# Substitutions in a minibinder against a Methylococcaceae C40 family peptidase

Target sequence: MLLVGCASTPPVPEVKRYPPVVTYALSLQGAPYRWGKASPEEGFDCSGFVQHVYAQQGIRIPRTVSEMAVALPQVSKSDLHAGDLVLFNTVRNKASHVGLYIQDRKFIHAPSSRAGKVQISSLENQYWRQRFIGVRRPNGLEE

Starting binder sequence: QEEEEEEEIFLEHEMKEIVERVASRGNLEALRRIFERIFRRRDLYRRRREFLERIFNEMRRYLRERGEGREFERLLREFRRRFQ

Here is the predicted structure of the unmutated complex.
């Protein structure tokens, strides 16, 4: 009498306690990629995304990746924490891309017009791993 | 495929950096050089037209908002005529 066909339940999502900066960044997944934009209404480029996310926490950071690389405190890769900025060299000879670290070697970023949107990628991915150049930690972030 | 995807990311990020320099410092020579590289690659332009047009639309919008839209259009028109 009873329908026995149990559909596989998807794995229960893990309940994570992220710092507010990360929780807010995650809420922006899917926002459109746009050069030179830094708001949910207009879209984001990579540095505009992380700048906006930190601005919502009351923390000002530079607008461009190269300024972030120079101005923000460096952190060892072994000390990587949720909310840290991960920097990449996607163009030869300089820091040119930035994301915001979540956990488990994953980061959220606005990568390109091809991707089209804010999305999560992995530091384990060969492309990003090969281009990783460092970590920066904006001042004033509470754990 | 991986090589093409990596080439698109490299090209987009390089063009964005050039455009940012043009807007802040007026270095149109850098923009001209990247156009020469793109338009000489007829296989790239033909096979990746949708990608390149997305990038050109981003460049157009970005440069117009910063007072360089007229020069961008002149350069793009020059290169389209010369190589198409």
């Amino acid at each position: 009498m009873l329908l026995v066909g149990c559909a596989s339940t998807p794995p229960v999502p893990e309940v994570k306690r992220y710092p507010p900066v990360v929780t807010y960044a995650l809420s922006l997944q899917g926002a459109p990629y746009r050069w030179g934009k830094a708001s949910p209404e207009e879209g984001f480029d990579c540095s505009g995304f992380v700048q906006h996310v930190y601005a919502q926490q009351g923390i000002r950071i530079p607008r461009t990746v190269s300024e972030m690389a120079v101005a923000l405190p460096q952190v060892s890769k072994s000390d990587l924490h949720a909310g840290d900025l991960v920097l990449f060299n996607t163009v030869r000879n300089k820091a040119s891309h930035v994301g915001l670290y979540i956990q488990d070697r994953k980061f959220i970023h606005a990568p390109s017009s091809r991707a089209g949107k804010v999305q999560i990628s992995s530091l384990e991915n060969q492309y990003w791993r090969q281009r990783f150049i460092g970590v920066r930690r904006p001042n004033g972030l509470e754990e | 495929q991986e090589e093409e995807e990596e080439e698109e990311i490299f090209l987009e990020h390089e063009m964005k950096e050039i455009v940012e320099r043009v807007a802040s410092r007026g270095n149109l020579e850098a923009l001209r050089r990247i156009f020469e590289r793109i338009f000489r690659r007829r296989d790239l332009y033909r096979r990746r037209r949708e990608f390149l047009e997305r990038i050109f639309n981003e460049m157009r919008r970005y440069l117009r908002e910063r007072g360089e839209g007229r020069e961008f259009e002149r350069l793009l028109r020059e290169f389209r005529r010369r190589f198409q």

The site on the peptidase consisted mostly of loops, which the 84-residue binder met with helices 1 and 4. Both helices surrounded target Trp35, while helix 1 also reached target Val91, Ser113 and Tyr127. Target Arg34, Lys37, Asp45, Lys94 and Arg114 supplied charged partners. All structures and outcomes here were computed, and none was measured experimentally.

## Design 1: Ile9Leu

Binder Ile9, in helix 1, rested against target Tyr127. Taken on its own, Ile9Leu appeared to strongly disfavor predicted binding. The model could not place the binder reliably, leaving no contacts to explain why so conservative a change cost so much.

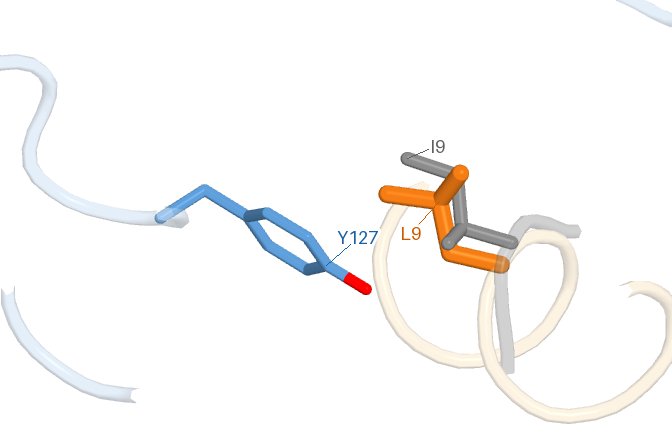
Ile9Leu beside target Tyr127, with the old side chain in gray, the new one in orange and the target in blue. The close-ups each come from a single predicted structure, whose polar contacts are dashed; some don't hold up in repeat predictions, and the text doesn't count them.

## Design 2: Phe10Tyr/Glu14Asp/Lys16Ile/Arg61Lys

Binder Phe10 and Glu14 touched target Val91, while Lys16 lay against target Trp35 and paired with target Asp45. Binder Arg61 hydrogen-bonded to that tryptophan's backbone. The model said these substitutions greatly weakened the interface. No dependable complex emerged. Losing the Lys16 salt bridge may have contributed, but its effect was not isolated.

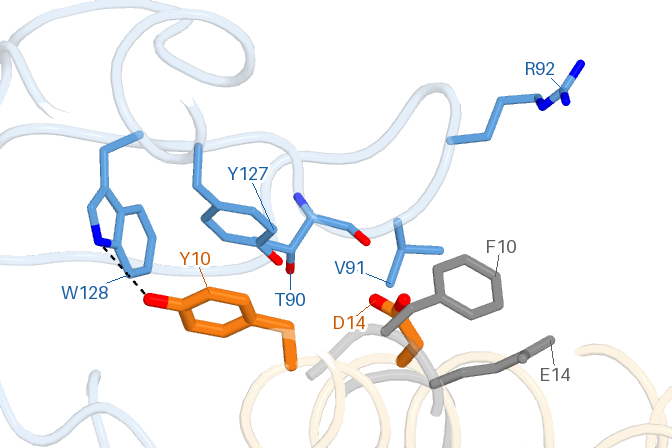
Phe10Tyr and Glu14Asp near target Thr90, Val91 and Tyr127.

## Design 3: Glu17Phe

Binder Glu17, in helix 1, formed a salt bridge with target Lys94. Predicted affinity following Glu17Phe turned out higher. The ring lay against target Val91 and Lys94, while binder Phe10 lost its packing on that valine. Covering the valine and the lysine's hydrocarbon stem probably outweighed the lost charge pair. This became the best design so far.

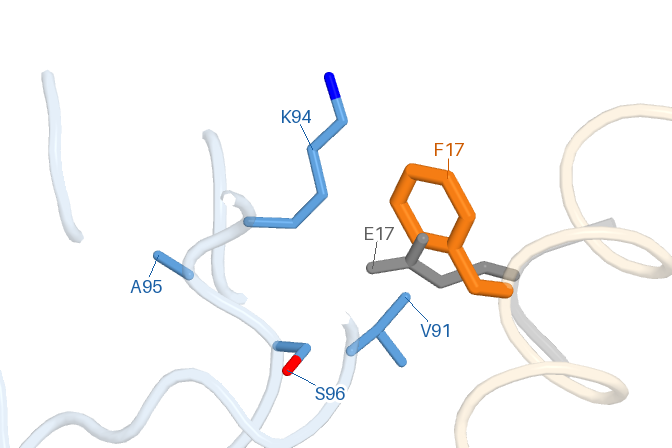
Glu17Phe with target Val91, Lys94, Ala95 and Ser96.

## Design 4: Glu65Trp

Binder Glu65, in helix 4, paired with target Lys37. What Glu65Trp did to modelled binding was weaken it. The tryptophan touched target Gly36, but packing on a glycine apparently could not repay the lost salt bridge.

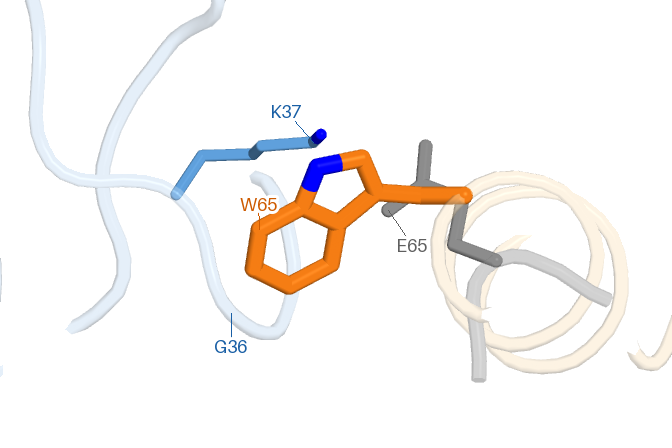
Glu65Trp beside target Gly36 and Lys37.

## Design 5: Glu6Phe/Glu12Lys/Met15Phe/Phe17Trp

In binder helix 1, Glu6 touched target Tyr127, Glu12 hydrogen-bonded to target Trp35 and Ser113, Met15 grazed target Trp35, and Phe17 covered target Val91 and Lys94. Taken together, the substitutions appeared to strongly disfavor predicted binding. The binder's placement became uncertain. Lysine cannot accept hydrogen bonds as Glu12 could, although any of the new aromatic rings might also have interfered.

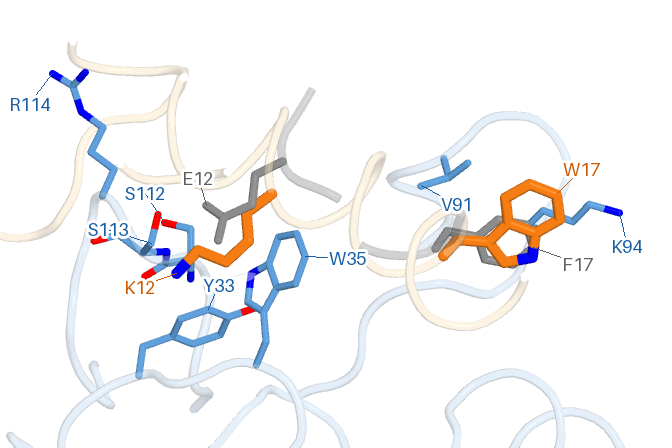
Glu12Lys and Phe17Trp, laid onto the earlier design's pose, with target Trp35, Val91, Lys94 and Ser113.

## Design 6: Met59Gln

Binder Met59, in helix 4, packed against target Trp35. The model said Met59Gln greatly weakened the interface. Glutamine still touched the ring, and binder Glu14 gained contact with target Val91, but binder Glu12 lost both its hydrogen bond and its packing with the tryptophan. A polar amide likely unsettled the nonpolar surroundings that held the ring in place.

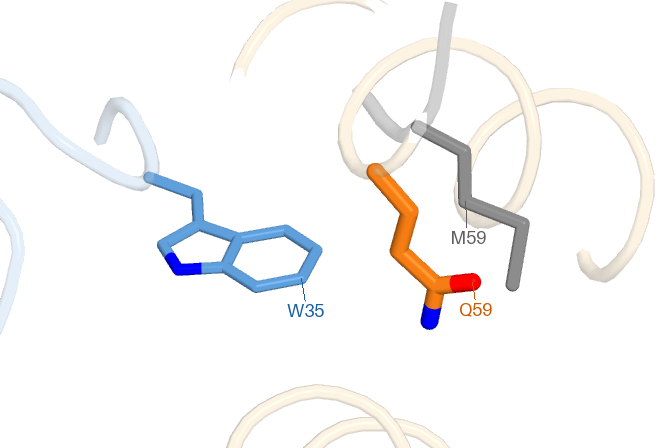
Met59Gln beside target Trp35.

## Design 7: Arg54Ile

Binder Arg54, in helix 4, lay against target Ser113 and Arg114, despite sharing the latter's charge. Computed affinity following Arg54Ile turned out lower. Isoleucine only brushed the serine, suggesting that the long side chain's packing was worth more than relief from repulsion.

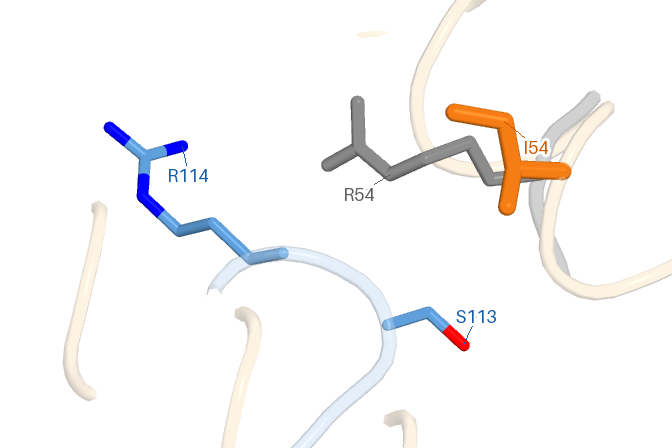
Arg54Ile with target Ser113 and Arg114.

## Design 8: Phe10Ser

In the best design so far, binder Phe10 only skimmed target Thr90, Arg92 and Tyr127. What Phe10Ser did to predicted binding was strengthen it. Serine hydrogen-bonded to target Tyr127 through both side chain and backbone, and binder Ile9 gained packing on target Trp128. A small polar residue probably let helix 1 settle closer to these rings. Ser10 was carried forward with Phe17.

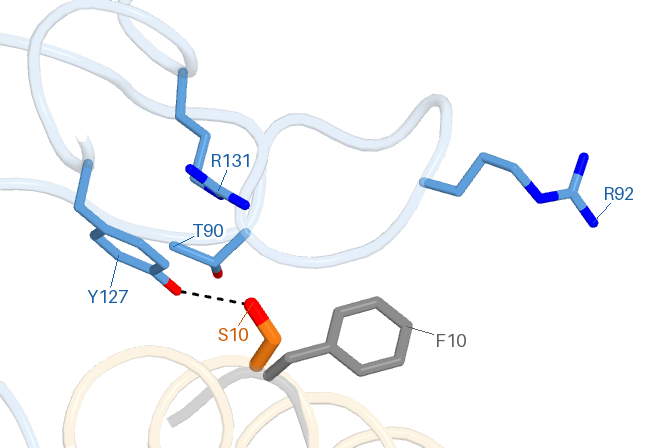
Phe10Ser among target Thr90, Arg92, Tyr127 and Arg131.

## Design 9: Glu5Ala/Glu6Lys/Glu58Asp/Tyr62Arg

Binder Glu5 and Glu6 touched target Arg114 and Tyr127, respectively. Binder Glu58 paired with target Arg34 and hydrogen-bonded to the target Trp35 backbone, while binder Tyr62 covered target Trp35 and Gly36. As a group, the substitutions appeared to strongly disfavor modelled binding. No reliable arrangement was found. Removing acids and adding bases near a largely basic site was a plausible cause, though no single substitution could be blamed.

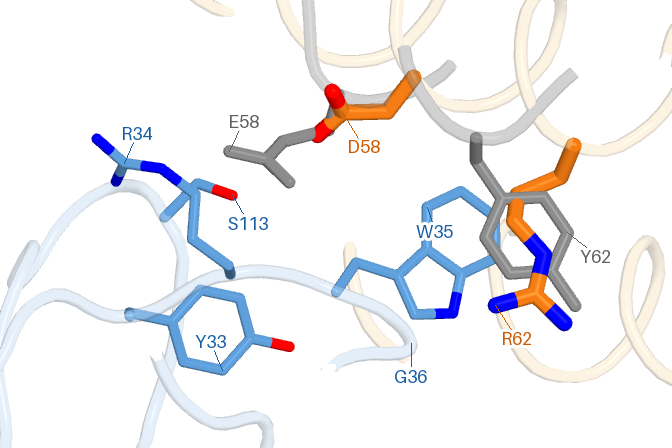
Glu58Asp and Tyr62Arg near target Arg34, Trp35 and Gly36.

## Design 10: Ile9Leu

Binder Ile9 now touched both target Tyr127 and Trp128. The model said Ile9Leu left the interface about as strong as before. Leucine kept both contacts and added target Ser112, while binder Ser10 lost its backbone hydrogen bond, perhaps an even trade. The contrast with design 1 suggested that tolerance for leucine depended on Ser10, Phe17 or both. The substitution was not adopted here.

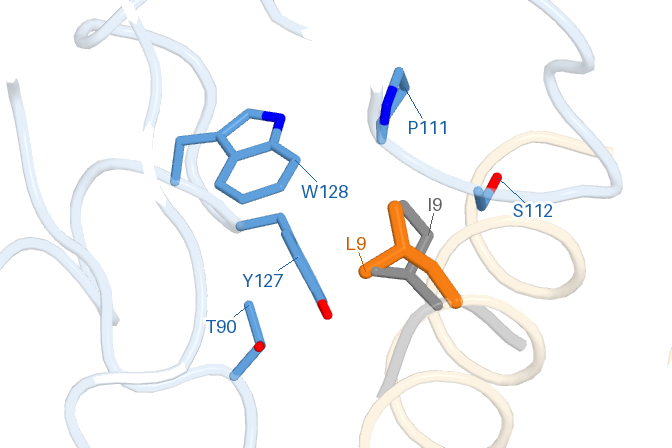
Ile9Leu with target Ser112, Tyr127 and Trp128.

## Design 11: Glu6Asp

Binder Glu6, early in helix 1, leaned on target Tyr127. Predicted affinity following Glu6Asp turned out essentially unchanged. Aspartate kept the contact, so the extra length seemed unnecessary. Glu6 stayed.

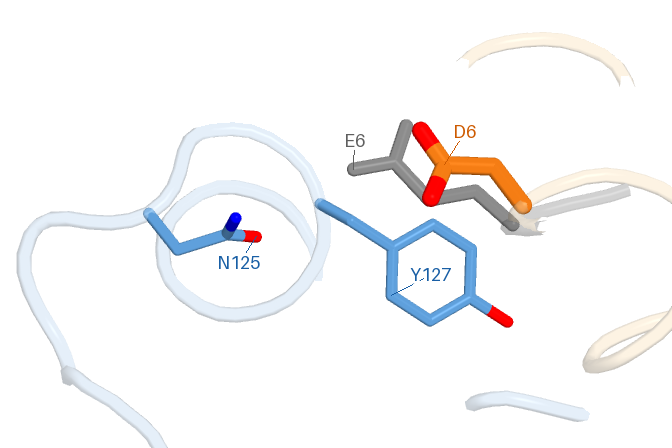
Glu6Asp near target Asn125 and Tyr127.

## Design 12: Met15Leu

Binder Met15 made only glancing contact with target Trp35. Met15Leu left computed binding much as it was. Leucine was equally peripheral, which probably explained why exchanging these nonpolar residues mattered little. Met15 was retained.

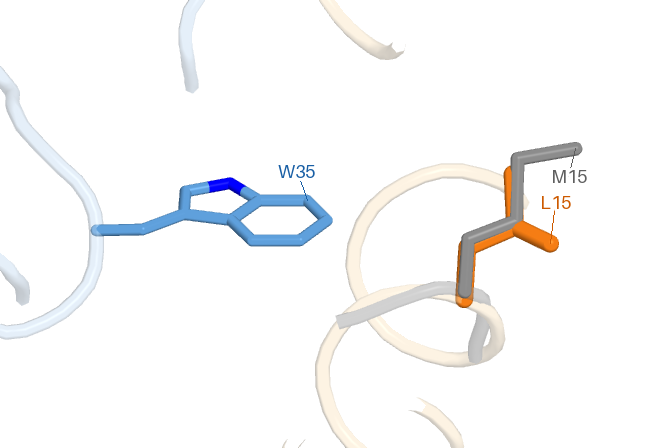
Met15Leu beside target Trp35.

## Design 13: Glu12Tyr

Binder Glu12 nestled against target Trp35, Ser112 and Ser113, hydrogen-bonding to the tryptophan and to both side chain and backbone of Ser113. Taken on its own, Glu12Tyr appeared to strongly disfavor predicted binding. The model found no convincing placement. A bulky phenol probably could not reproduce the carboxylate's hydrogen bonds.

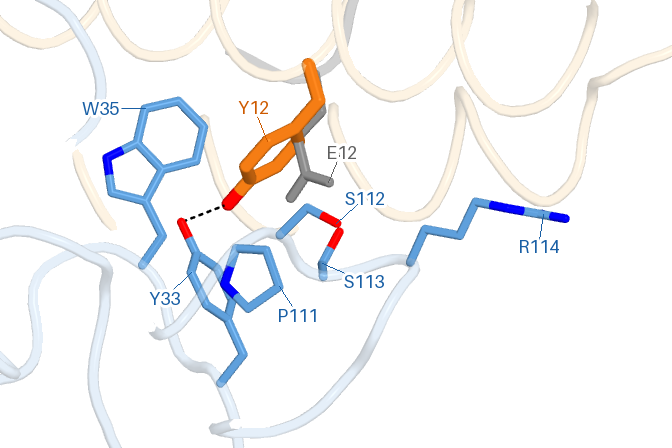
Glu12Tyr among target Trp35, Ser112, Ser113 and Arg114.

## Design 14: Glu12Leu

The same binder glutamate, bridging target Trp35 and Ser113, was changed to leucine. The model said Glu12Leu greatly weakened the interface. The complex was again uncertain. Because leucine is close to glutamate in size, lost charge and hydrogen bonding seemed a better explanation than bulk for the results at this position.

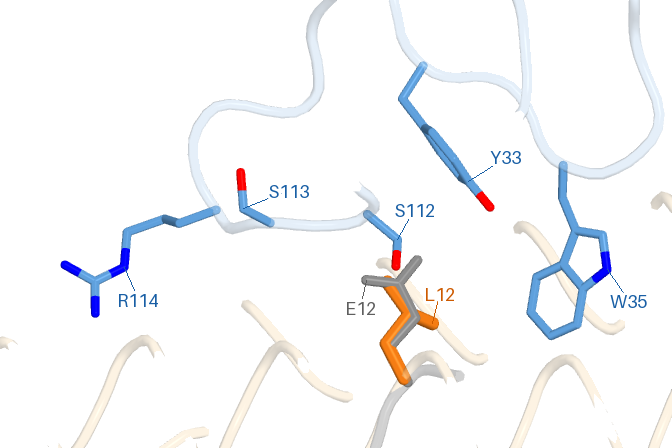
Glu12Leu with target Tyr33, Trp35, Ser112 and Ser113.

## Design 15: Gln1Ser/Ile9Leu/Arg25Glu/Ala30Pro

At the binder's N terminus, Gln1 grazed target Arg114, while binder Ile9 touched target Tyr127 and Trp128. Binder Arg25 in helix 1 and Ala30 in helix 2 had no lasting target contact. Predicted affinity following these substitutions turned out higher.

Leu9 kept both aromatic partners, and Ser1, Glu25 and Pro30 made no consistent contact, so the contacts did not explain the gain. A more negative charge or an effect on the binder's fold might have helped. All four substitutions entered the best design so far.

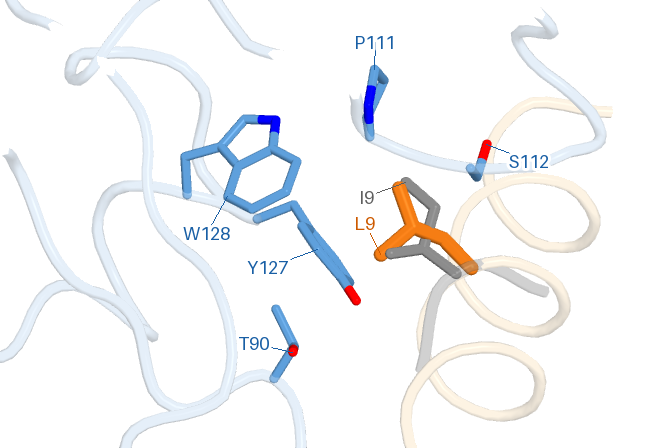
Ile9Leu among target Thr90, Pro111, Tyr127 and Trp128.

## Design 16: Glu14His/Val19Thr/Arg61Gln/Tyr62Glu

Binder Glu14 brushed target Val91, Val19 touched target Trp35, and Tyr62 covered target Trp35 and Gly36. Binder Arg61 hydrogen-bonded to the tryptophan's backbone, near target Arg34 and Lys37. What these substitutions did to modelled binding was weaken it sharply.

His14 packed against target Val91, Thr19 still touched the tryptophan, and Gln61 hydrogen-bonded to target Arg34 instead. Glu62 scarcely reached the tyrosine's former partners, and binder Arg54 lost its packing on target Arg114. Loosening the hold on target Trp35 was a likely cause, but the individual effects were not separated.

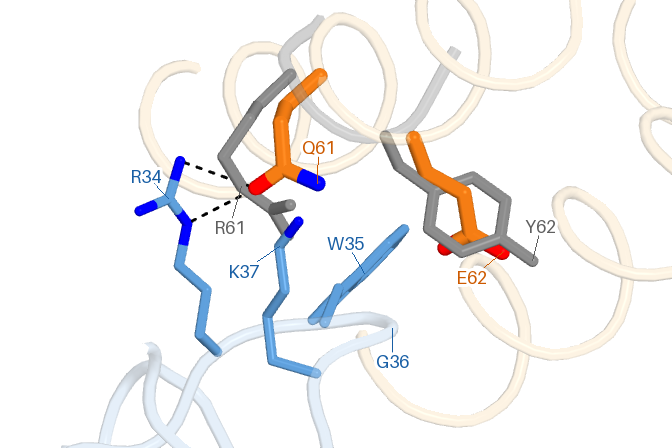
Arg61Gln and Tyr62Glu with target Arg34, Trp35, Gly36 and Lys37.

## Design 17: Met15Leu

Binder Met15 still only skimmed target Trp35. Taken on its own, Met15Leu appeared neutral for predicted binding. Leucine likewise grazed the ring. Binder Arg61 lost its hydrogen bond to the tryptophan's backbone but also moved away from the like charge of target Lys37, possibly offsetting effects. The substitution was not kept.

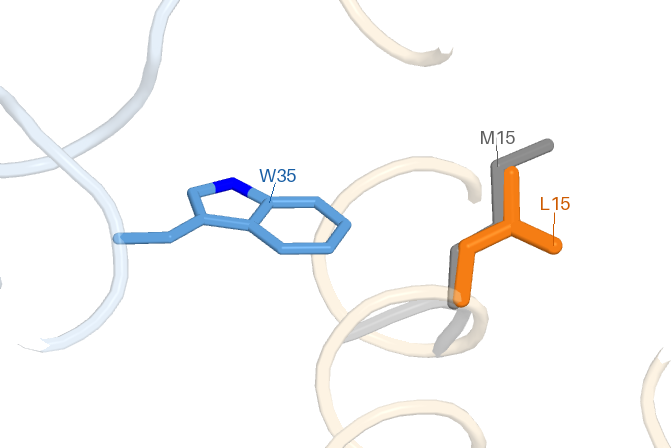
Met15Leu next to target Trp35.

## The final design and what this target wants

Design 15 was the best overall, with far better predicted binding than the start and a confidently modelled interface. It carried Gln1Ser/Ile9Leu/Phe10Ser/Glu17Phe/Arg25Glu/Ala30Pro.

Final binder sequence: SEEEEEEELSLEHEMKFIVERVASEGNLEPLRRIFERIFRRRDLYRRRREFLERIFNEMRRYLRERGEGREFERLLREFRRRFQ

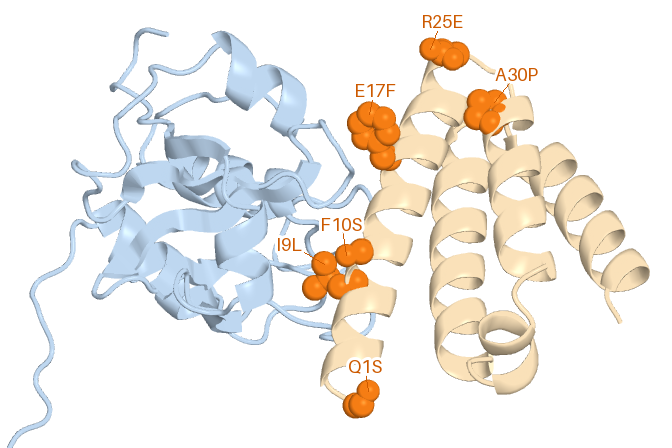
The final complex, with the target in pale blue, the binder in pale orange and side chains that differ from the start as orange spheres.

The predictions favored a binder that enclosed target Trp35. The clearest preferences were glutamate at binder position 12, linking that tryptophan to target Ser113, and nonpolar methionine at 59. Binder Lys16, Val19, Ile55, Glu58 and Tyr62 completed the enclosure, and His13 hydrogen-bonded to target Thr90 and the target Pro111 backbone, though none of these was tested alone.

Along binder helix 1, the model favored phenylalanine at 17 against target Val91 and Lys94, and a small hydroxyl side chain at 10 beside target Tyr127. With those present, either isoleucine or leucine suited position 9, and positions 6 and 15 tolerated conservative changes. Binder acids at 5, 8, 58 and 65 complemented the target's basic residues.

The predictions argued against replacing binder Glu12, making position 59 polar, trading the Glu65 salt bridge for bulk, or shortening Arg54 merely because it sat near a like charge.